Minibinder design review: a DUF1801 domain-containing protein from Flavobacteriales

Target sequence: MNQEVTEFLDGLNHPLRTEIEHLRTLILNAEDRLTENVKWNGPNYSIDDADRITMKIHPPKQIQLIFHRGAKKLEQPKAPMISSRSKLLVWKGNDRAIASFKNLDDIGKGKTELMEIVKSWIQATS

Starting binder: QLLEDFDPNDPEDRRRYRELKRELFEEFVRRGGDPSQVDFIILILGDPDEADDPAAYKRAYDEFVRDYQ

Predicted starting complex, target first:
């Protein structure tokens, strides 16, 4: 758990703080090469300084995990970056996808599948 | 600077903020940003019209544009 991210979240009084903490743990446990920082106004996850997963926490109605390949525009792949057929993911092109969680129940139901998605995403983009 | 006096409960400040945020996206494209990346900015940072903290949004936007280049 990165202390800078914890301090950032402590300053927000976010109504979904419990959900955020669960997702932070799941992401970091899914792939131990990930590092966590504050970026783009939220928790951010990178490998070797390449940004790959961003937690969108504003507005505070839900938490979204955005799977991507960083801010710089890259050549679009011909097919989705991972072959997951999970309904957790809403695809926004072939190299961007969103998983959304409104409460702890959503996280619990999607936990195993989310961890598999995180591993697959990092393997496909590293 | 215009974002320093923002009162989120004042409808006129909300309107001026939405106009300023629209200008940010027009500037992004004018500086050579790919228009399709505007959708990605909204995906990562949120809809400008829903931002609760315009100074924080502006800092995140500037951070994104720096990383984009």
């Amino acid at each position: 758990m990165n202390q800078e991210v914890t301090e950032f979240l402590d300053g927000l009084n976010h109504p979904l703080r419990t959900e955020i903490e669960h997702l932070r743990t799941l992401i970091l446990n899914a792939e131990d090469r990930l590092t966590e920082n504050v970026k783009w106004n939220g928790p951010n996850y990178s490998i070797d300084d390449a940004d790959r997963i961003t937690m969108k926490i504003h507005p505070p109605k839900q938490i979204q995990l955005i799977f991507h390949r960083g801010a710089k525009k890259l050549e679009q792949p011909k097919a989705p970056m991972i072959s997951s057929r999970s309904k957790l993911l809403v695809w926004k092109g072939n190299d961007r996808a969103i998983a959304s969680f409104k409460n702890l129940d959503d996280i619990g139901k999607g936990k195993t599948e989310l961890m598999e998605i995180v591993k697959s995403w990092i393997q496909a983009t590293s | 600077q215009l974002l320093e006096d923002f009162d989120p409960n004042d409808p006129e400040d909300r309107r001026r903020y939405r106009e300023l945020k629209r200008e940010l996206f027009e500037e992004f494209v004018r500086r050579g940003g790919d228009p399709s990346q505007v959708d990605f900015i909204i995906l990562i940072l949120g809809d400008p019209d829903e931002a609760d903290d315009p100074a924080a949004y502006k800092r995140a936007y500037d951070e994104f544009v720096r990383d984009y280049q």

The site on this DUF1801 protein combined strand residues, including Thr54, Ile66 and Arg96, with loops carrying Trp40, His68, Ala71 and Lys73. The 69-residue binder laid its second helix across the strands and its third against target Trp40, while binder Asp34 and Asp67 formed salt bridges with target Lys73 and Lys39, respectively. All structures and binding effects were computed, not measured.

The first variant combined Phe40 to Leu with Asp53 to Ser, was predicted to be the stronger binder, and became the current lead. Leucine kept phenylalanine's packing against target His68 but left target Arg96, which gained a hydrogen bond to the backbone of binder Ser36. The smaller side chain may have let the helix settle. Position 53 made no lasting target contact either way, but the substitutions were not separated.

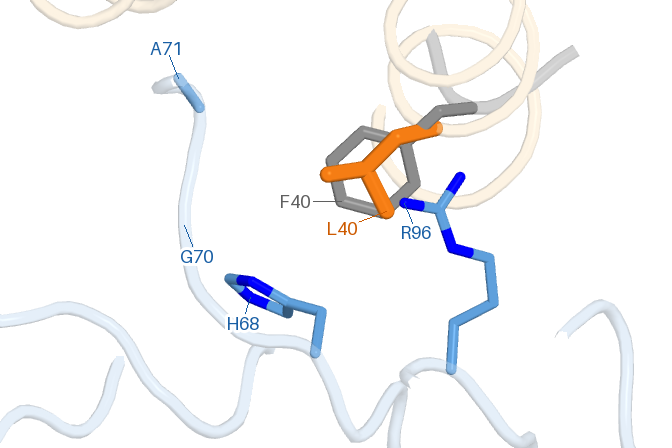
Phe40 to Leu near target His68 and Arg96, with the old side chain gray, the new one orange and target residues blue. Only one of the repeated predictions is pictured each time, with dashes for its possible hydrogen bonds; the text goes by what most predictions agree on, which may be fewer bonds.

Ile44 to Ala, Phe64 to Gln and Tyr68 to Met together made a much looser binder than the current lead, by prediction. The original residues had covered target Trp40, His68 and Ala71, and the variant could not be placed reliably. Lost hydrophobic packing was a plausible cause.

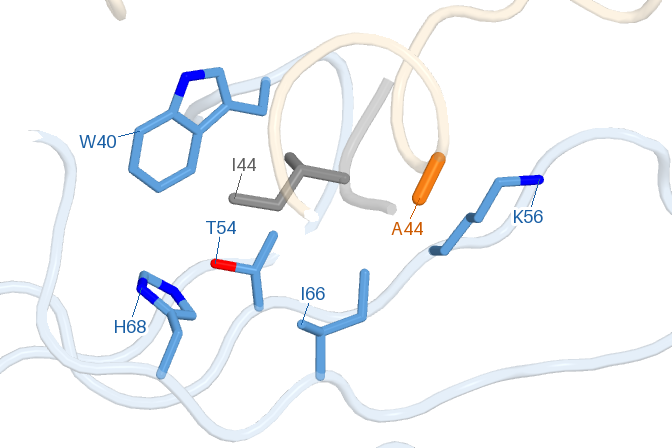
Ile44 to Ala near target Trp40, Ile66 and His68.

Asp67 to Ser rendered the binder more potent in the model and was kept. A salt bridge with target Lys39 became a hydrogen bond, and a negative charge beside target Asp51 disappeared. Relief of repulsion may have outweighed the lost ion pair in this background.

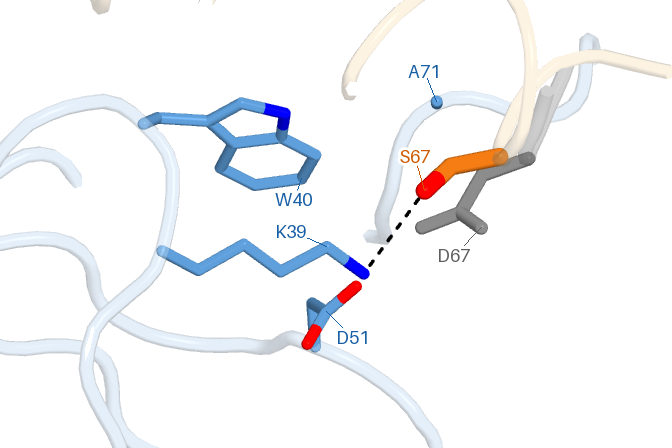
Asp67 to Ser near target Lys39 and Asp51.

The variant carrying Leu45 to Val and Gly46 to Glu showed a loss of predicted affinity and was dropped. The shorter valine gave up leucine's contact with target Trp40. Although the Glu46 backbone hydrogen-bonded to target Lys56, the binder shifted and its Asp34 lost the salt bridge to target Lys73.

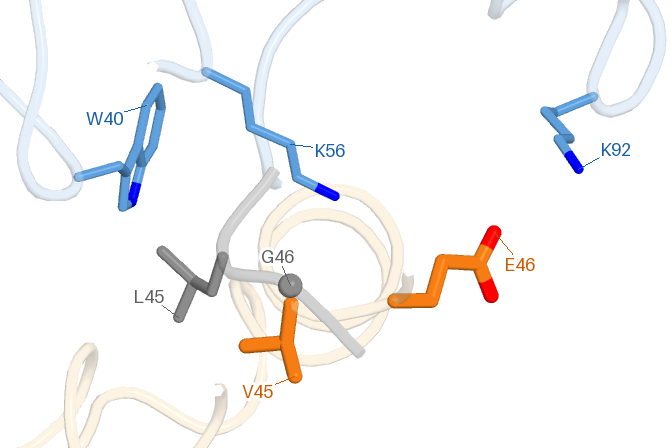
Leu45 to Val and Gly46 to Glu near target Trp40 and Lys56.

Built from the current lead, the variant with Ile44 to Val, Glu63 to Ile and Gln69 to Ala was computed to be far weaker. Binder Ile44 and Glu63 had both touched target Trp40, and the Gln69 backbone had bonded to target Lys72. No dependable complex emerged to show which change mattered.

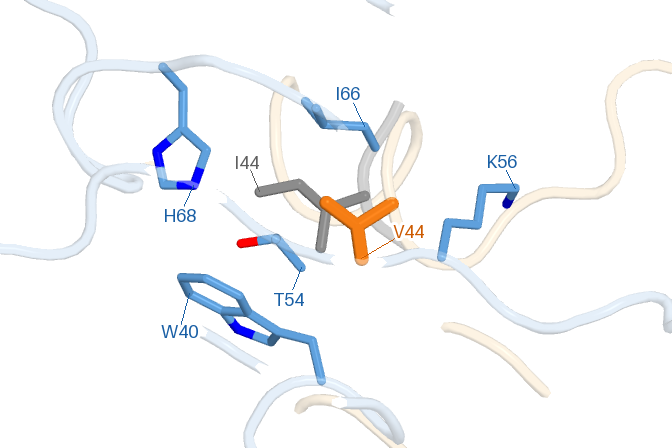
Ile44 to Val near target Trp40, Ile66 and His68.

Ser36 to Gln, Ile44 to Leu and Asp52 to Leu were expected to tighten binding, and all were carried forward. Gln36 traded serine's hydrogen bond to target Lys73 for packing against target Gln76. Leu44 still met target Trp40 and Ile66 but reached Thr54 instead of His68. Leu52 rested against target Asn41 and His58, where aspartate had made no stable contact.

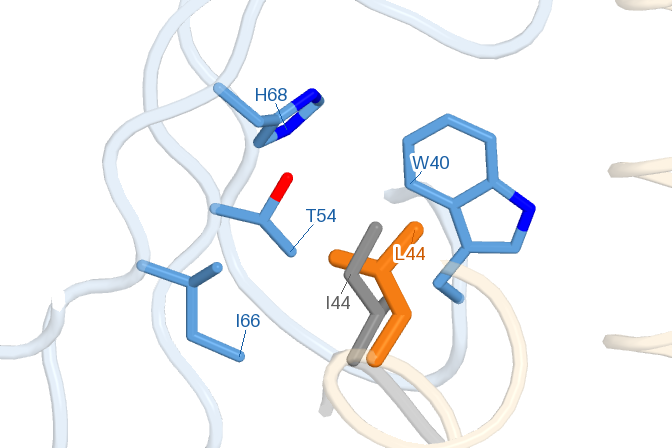
Ile44 to Leu near target Trp40, Thr54, Ile66 and His68.

Ser67 to Asp, a reversion, raised modelled binding potency and entered the current lead. The salt bridge to target Lys39 returned, as did the like charge near target Asp51, and the binder's Gly46 backbone gained a hydrogen bond to target Lys56. Since the opposite substitution had helped earlier, the balance of attraction and repulsion probably depended on the surrounding interface.

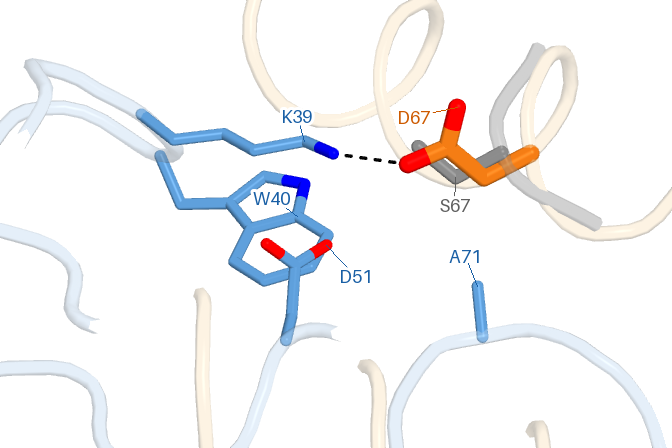
Ser67 to Asp near target Lys39 and Asp51.

Compared with the current lead, Gln69 to Asn showed essentially no change in predicted affinity and was not adopted. Both residues bonded to target Lys72 through the backbone, which presumably made side-chain length unimportant.

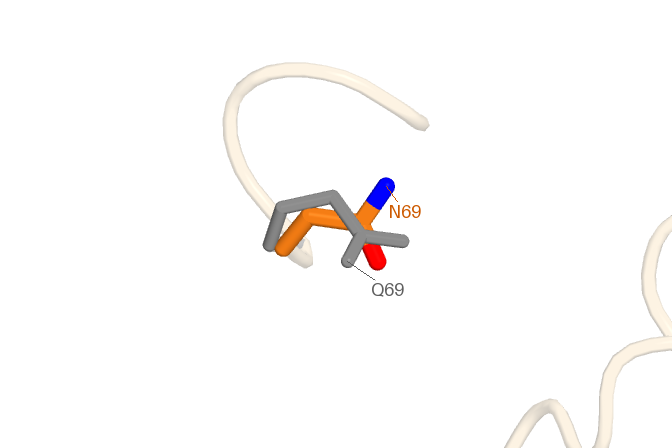
Gln69 to Asn, with no target residue close enough to be drawn.

The Leu44 to Ile variant was the weaker binder in the calculation, so leucine stayed. Isoleucine again touched target His68 instead of Thr54, while keeping Trp40 and Ile66. As the two side chains are isomers, the preference likely reflected shape, with leucine branching farther from the backbone.

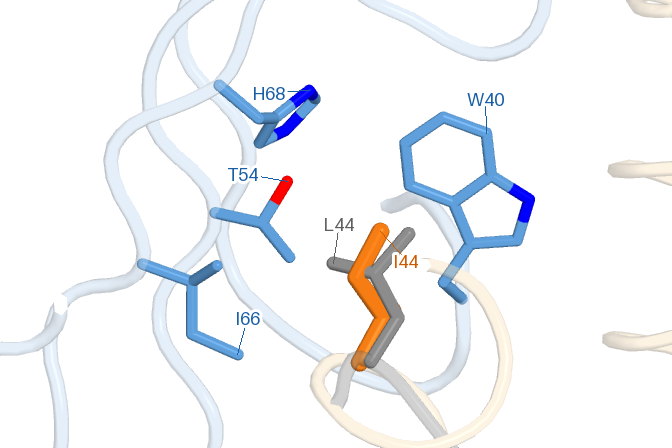
Leu44 to Ile near target Trp40, Thr54, Ile66 and His68.

Leu52 to Asp, Glu63 to Arg and Asp67 to Ala were predicted to loosen binding greatly, with no credible docking. In the current lead, these positions had engaged target Asn41, His58, Trp40 and Lys39. Losing the loop leucine and making the third helix more positive near that lysine could both have contributed.

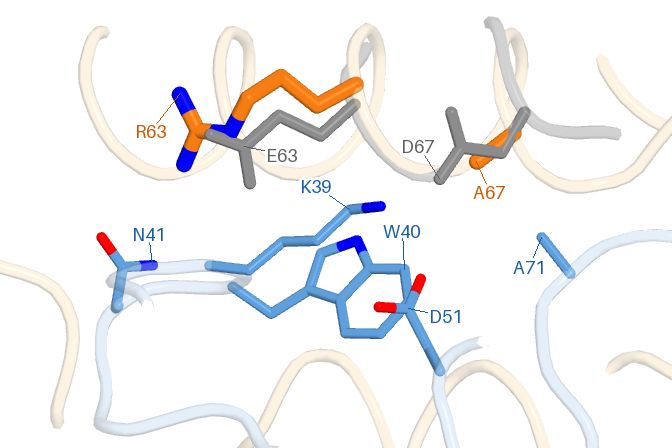
Asp67 to Ala and Glu63 to Arg, laid onto the earlier design's pose near target Lys39, Trp40 and Asp51.

Tyr57 to Lys with Asp67 to Leu rendered the binder far less potent in the model, and its placement became uncertain. Tyr57 had only grazed target Asn41, whereas Asp67 had paired with target Lys39. Unlike aspartate or serine, leucine offered that lysine no polar partner, which may have been part of the cost.

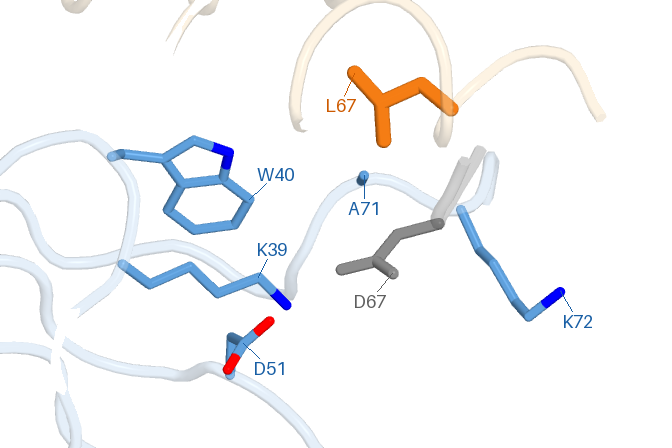
Asp67 to Leu, laid onto the earlier design's pose near target Lys39 and Asp51.

The binder carrying Gln36 to Ser lost computed affinity against the current lead. Its backbone still bonded to target Arg96, but the shorter side chain no longer reached target Gln76, and binder Leu45 came off target Trp40. Glutamine's reach may have steadied the helix.

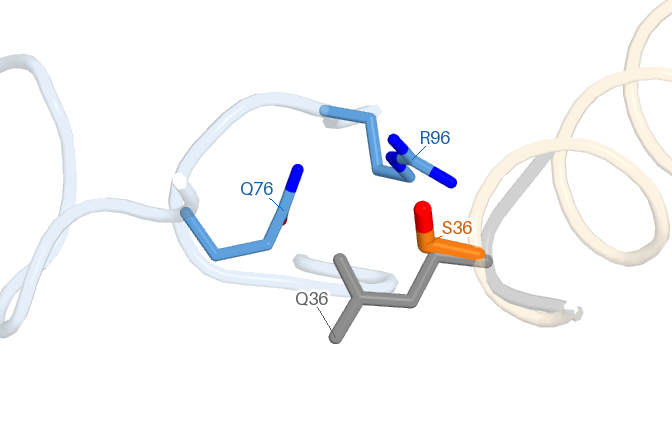
Gln36 to Ser near target Gln76 and Arg96.

The Phe64 to Asp variant was predicted to be much the weaker binder and had no well-defined bound position. Phenylalanine had lain against target Trp40 and Ala71, a nonpolar patch probably ill suited to a small, charged carboxylate.

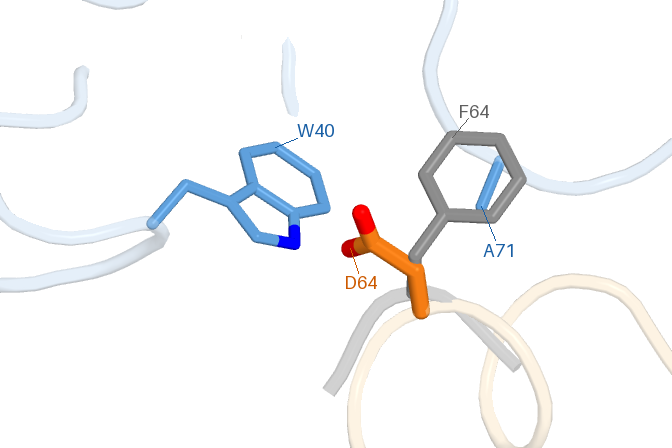
Phe64 to Asp, laid onto the earlier design's pose near target Trp40 and Ala71.

Leu45 to Met, Tyr57 to Phe and Phe64 to Met made modelled binding far looser. Met45 preserved the contact with target Trp40, and Phe57 lost only a glancing one with target Asn41. Met64 kept target Ala71 but left Trp40. The missing aromatic ring at 64 was a suspect, though binder Asp34 also lost its salt bridge.

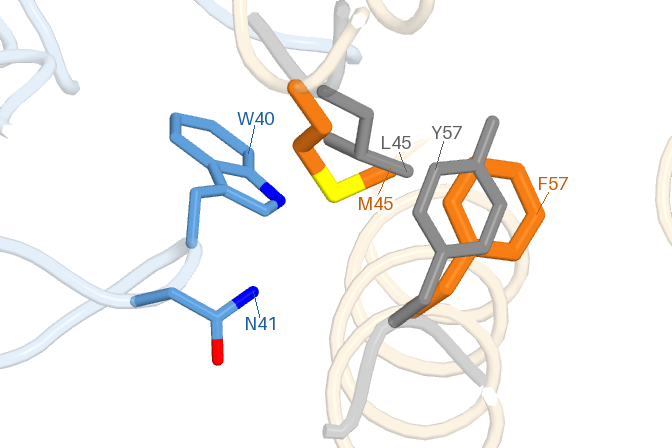
Leu45 to Met and Tyr57 to Phe near target Trp40 and Asn41.

Ala56 to Ser with Phe64 to Ser was expected to render the binder less potent. Position 56 kept its backbone hydrogen bond to target Asn41. Ser64 hydrogen-bonded to target Trp40, which apparently did not repay the loss of phenylalanine's broad packing.

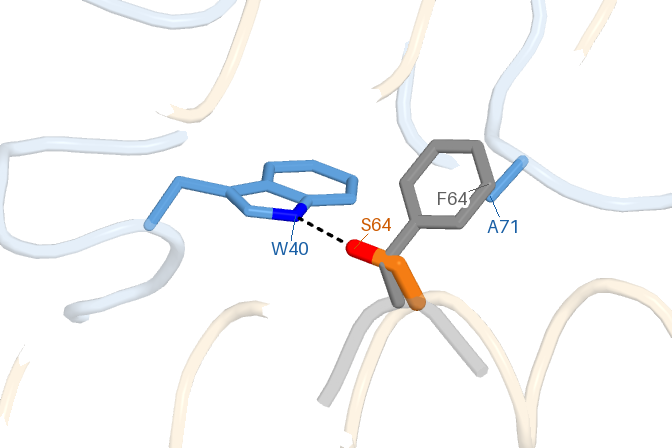
Phe64 to Ser near target Trp40 and Ala71.

Leu40 to Lys brought a large loss of predicted affinity. Lysine left target His68 to touch target Arg96 and hydrogen-bond to the target backbone at Gly70 and Lys72, while binder Asp34 and Gln36 lost contacts. A positive charge among the target's basic residues may have cost more than the new bonds returned.

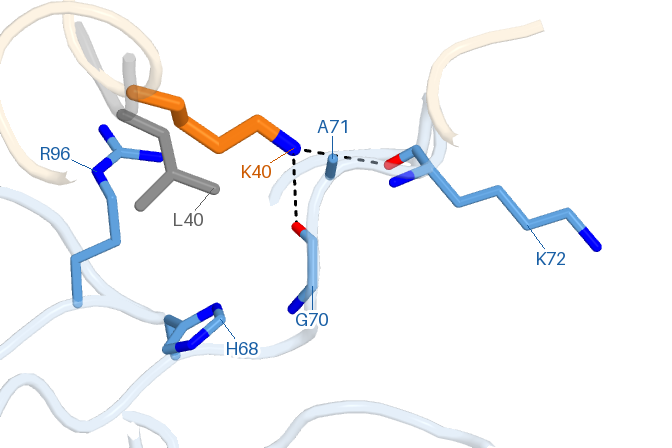
Leu40 to Lys near target His68, Gly70, Lys72 and Arg96.

The variant pairing Gln36 to Pro with Glu63 to Met was computed to be far weaker than the current lead, without a trustworthy binding mode. Gln36 had engaged target Gln76 and Arg96, and Glu63 had bonded to the backbone of target Trp40. Proline may have distorted its helix, and methionine lacked the carboxylate for that bond.

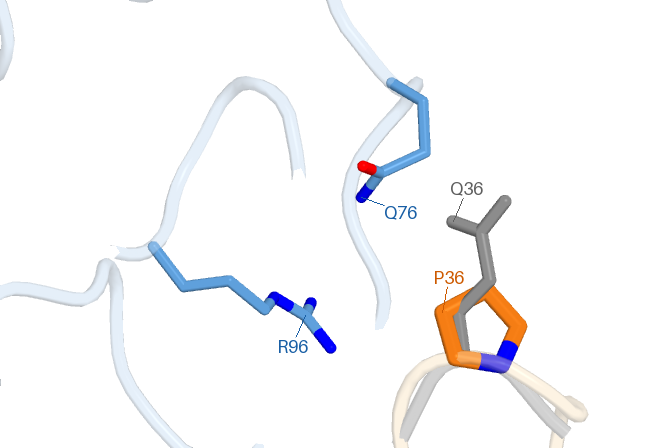
Gln36 to Pro, laid onto the earlier design's pose near target Gln76 and Arg96.

The best design overall was the lead obtained when Asp67 was restored, and it was predicted to bind far better than the start, with a confidently modelled interface. It carried Ser36 to Gln, Phe40 to Leu, Ile44 to Leu, Asp52 to Leu and Asp53 to Ser.

Final binder: QLLEDFDPNDPEDRRRYRELKRELFEEFVRRGGDPQQVDLIILLLGDPDEALSPAAYKRAYDEFVRDYQ

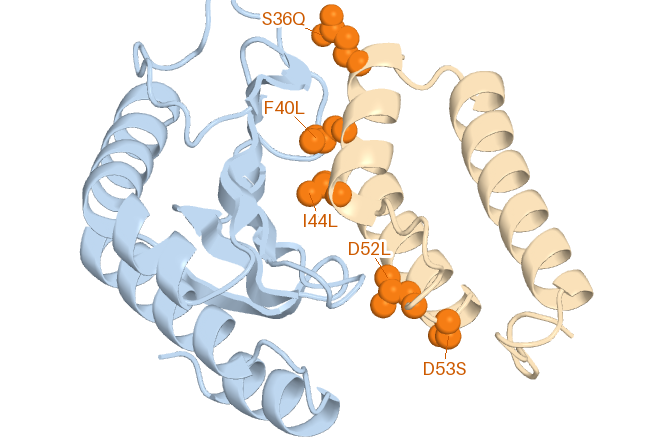
The final complex, with the target pale blue, the binder pale orange and side chains that differ from the start as orange spheres.

The predictions favored a binder that surrounded target Trp40 with hydrophobic side chains: an aromatic ring at binder position 64, leucine rather than isoleucine at 44, and probably leucine at 45. They also favored binder Leu40 against target His68 and the long, polar Gln36 reaching target Gln76. Binder Leu52 and Glu63 looked worth keeping, though neither was changed alone. Binder position 67 suited a polar partner for target Lys39, aspartate or serine depending on background, while 69 tolerated a shorter amide. The clearest things to avoid, by prediction, were lysine at binder position 40 and aspartate at 64, and every variant that gave up Phe64 fared worse.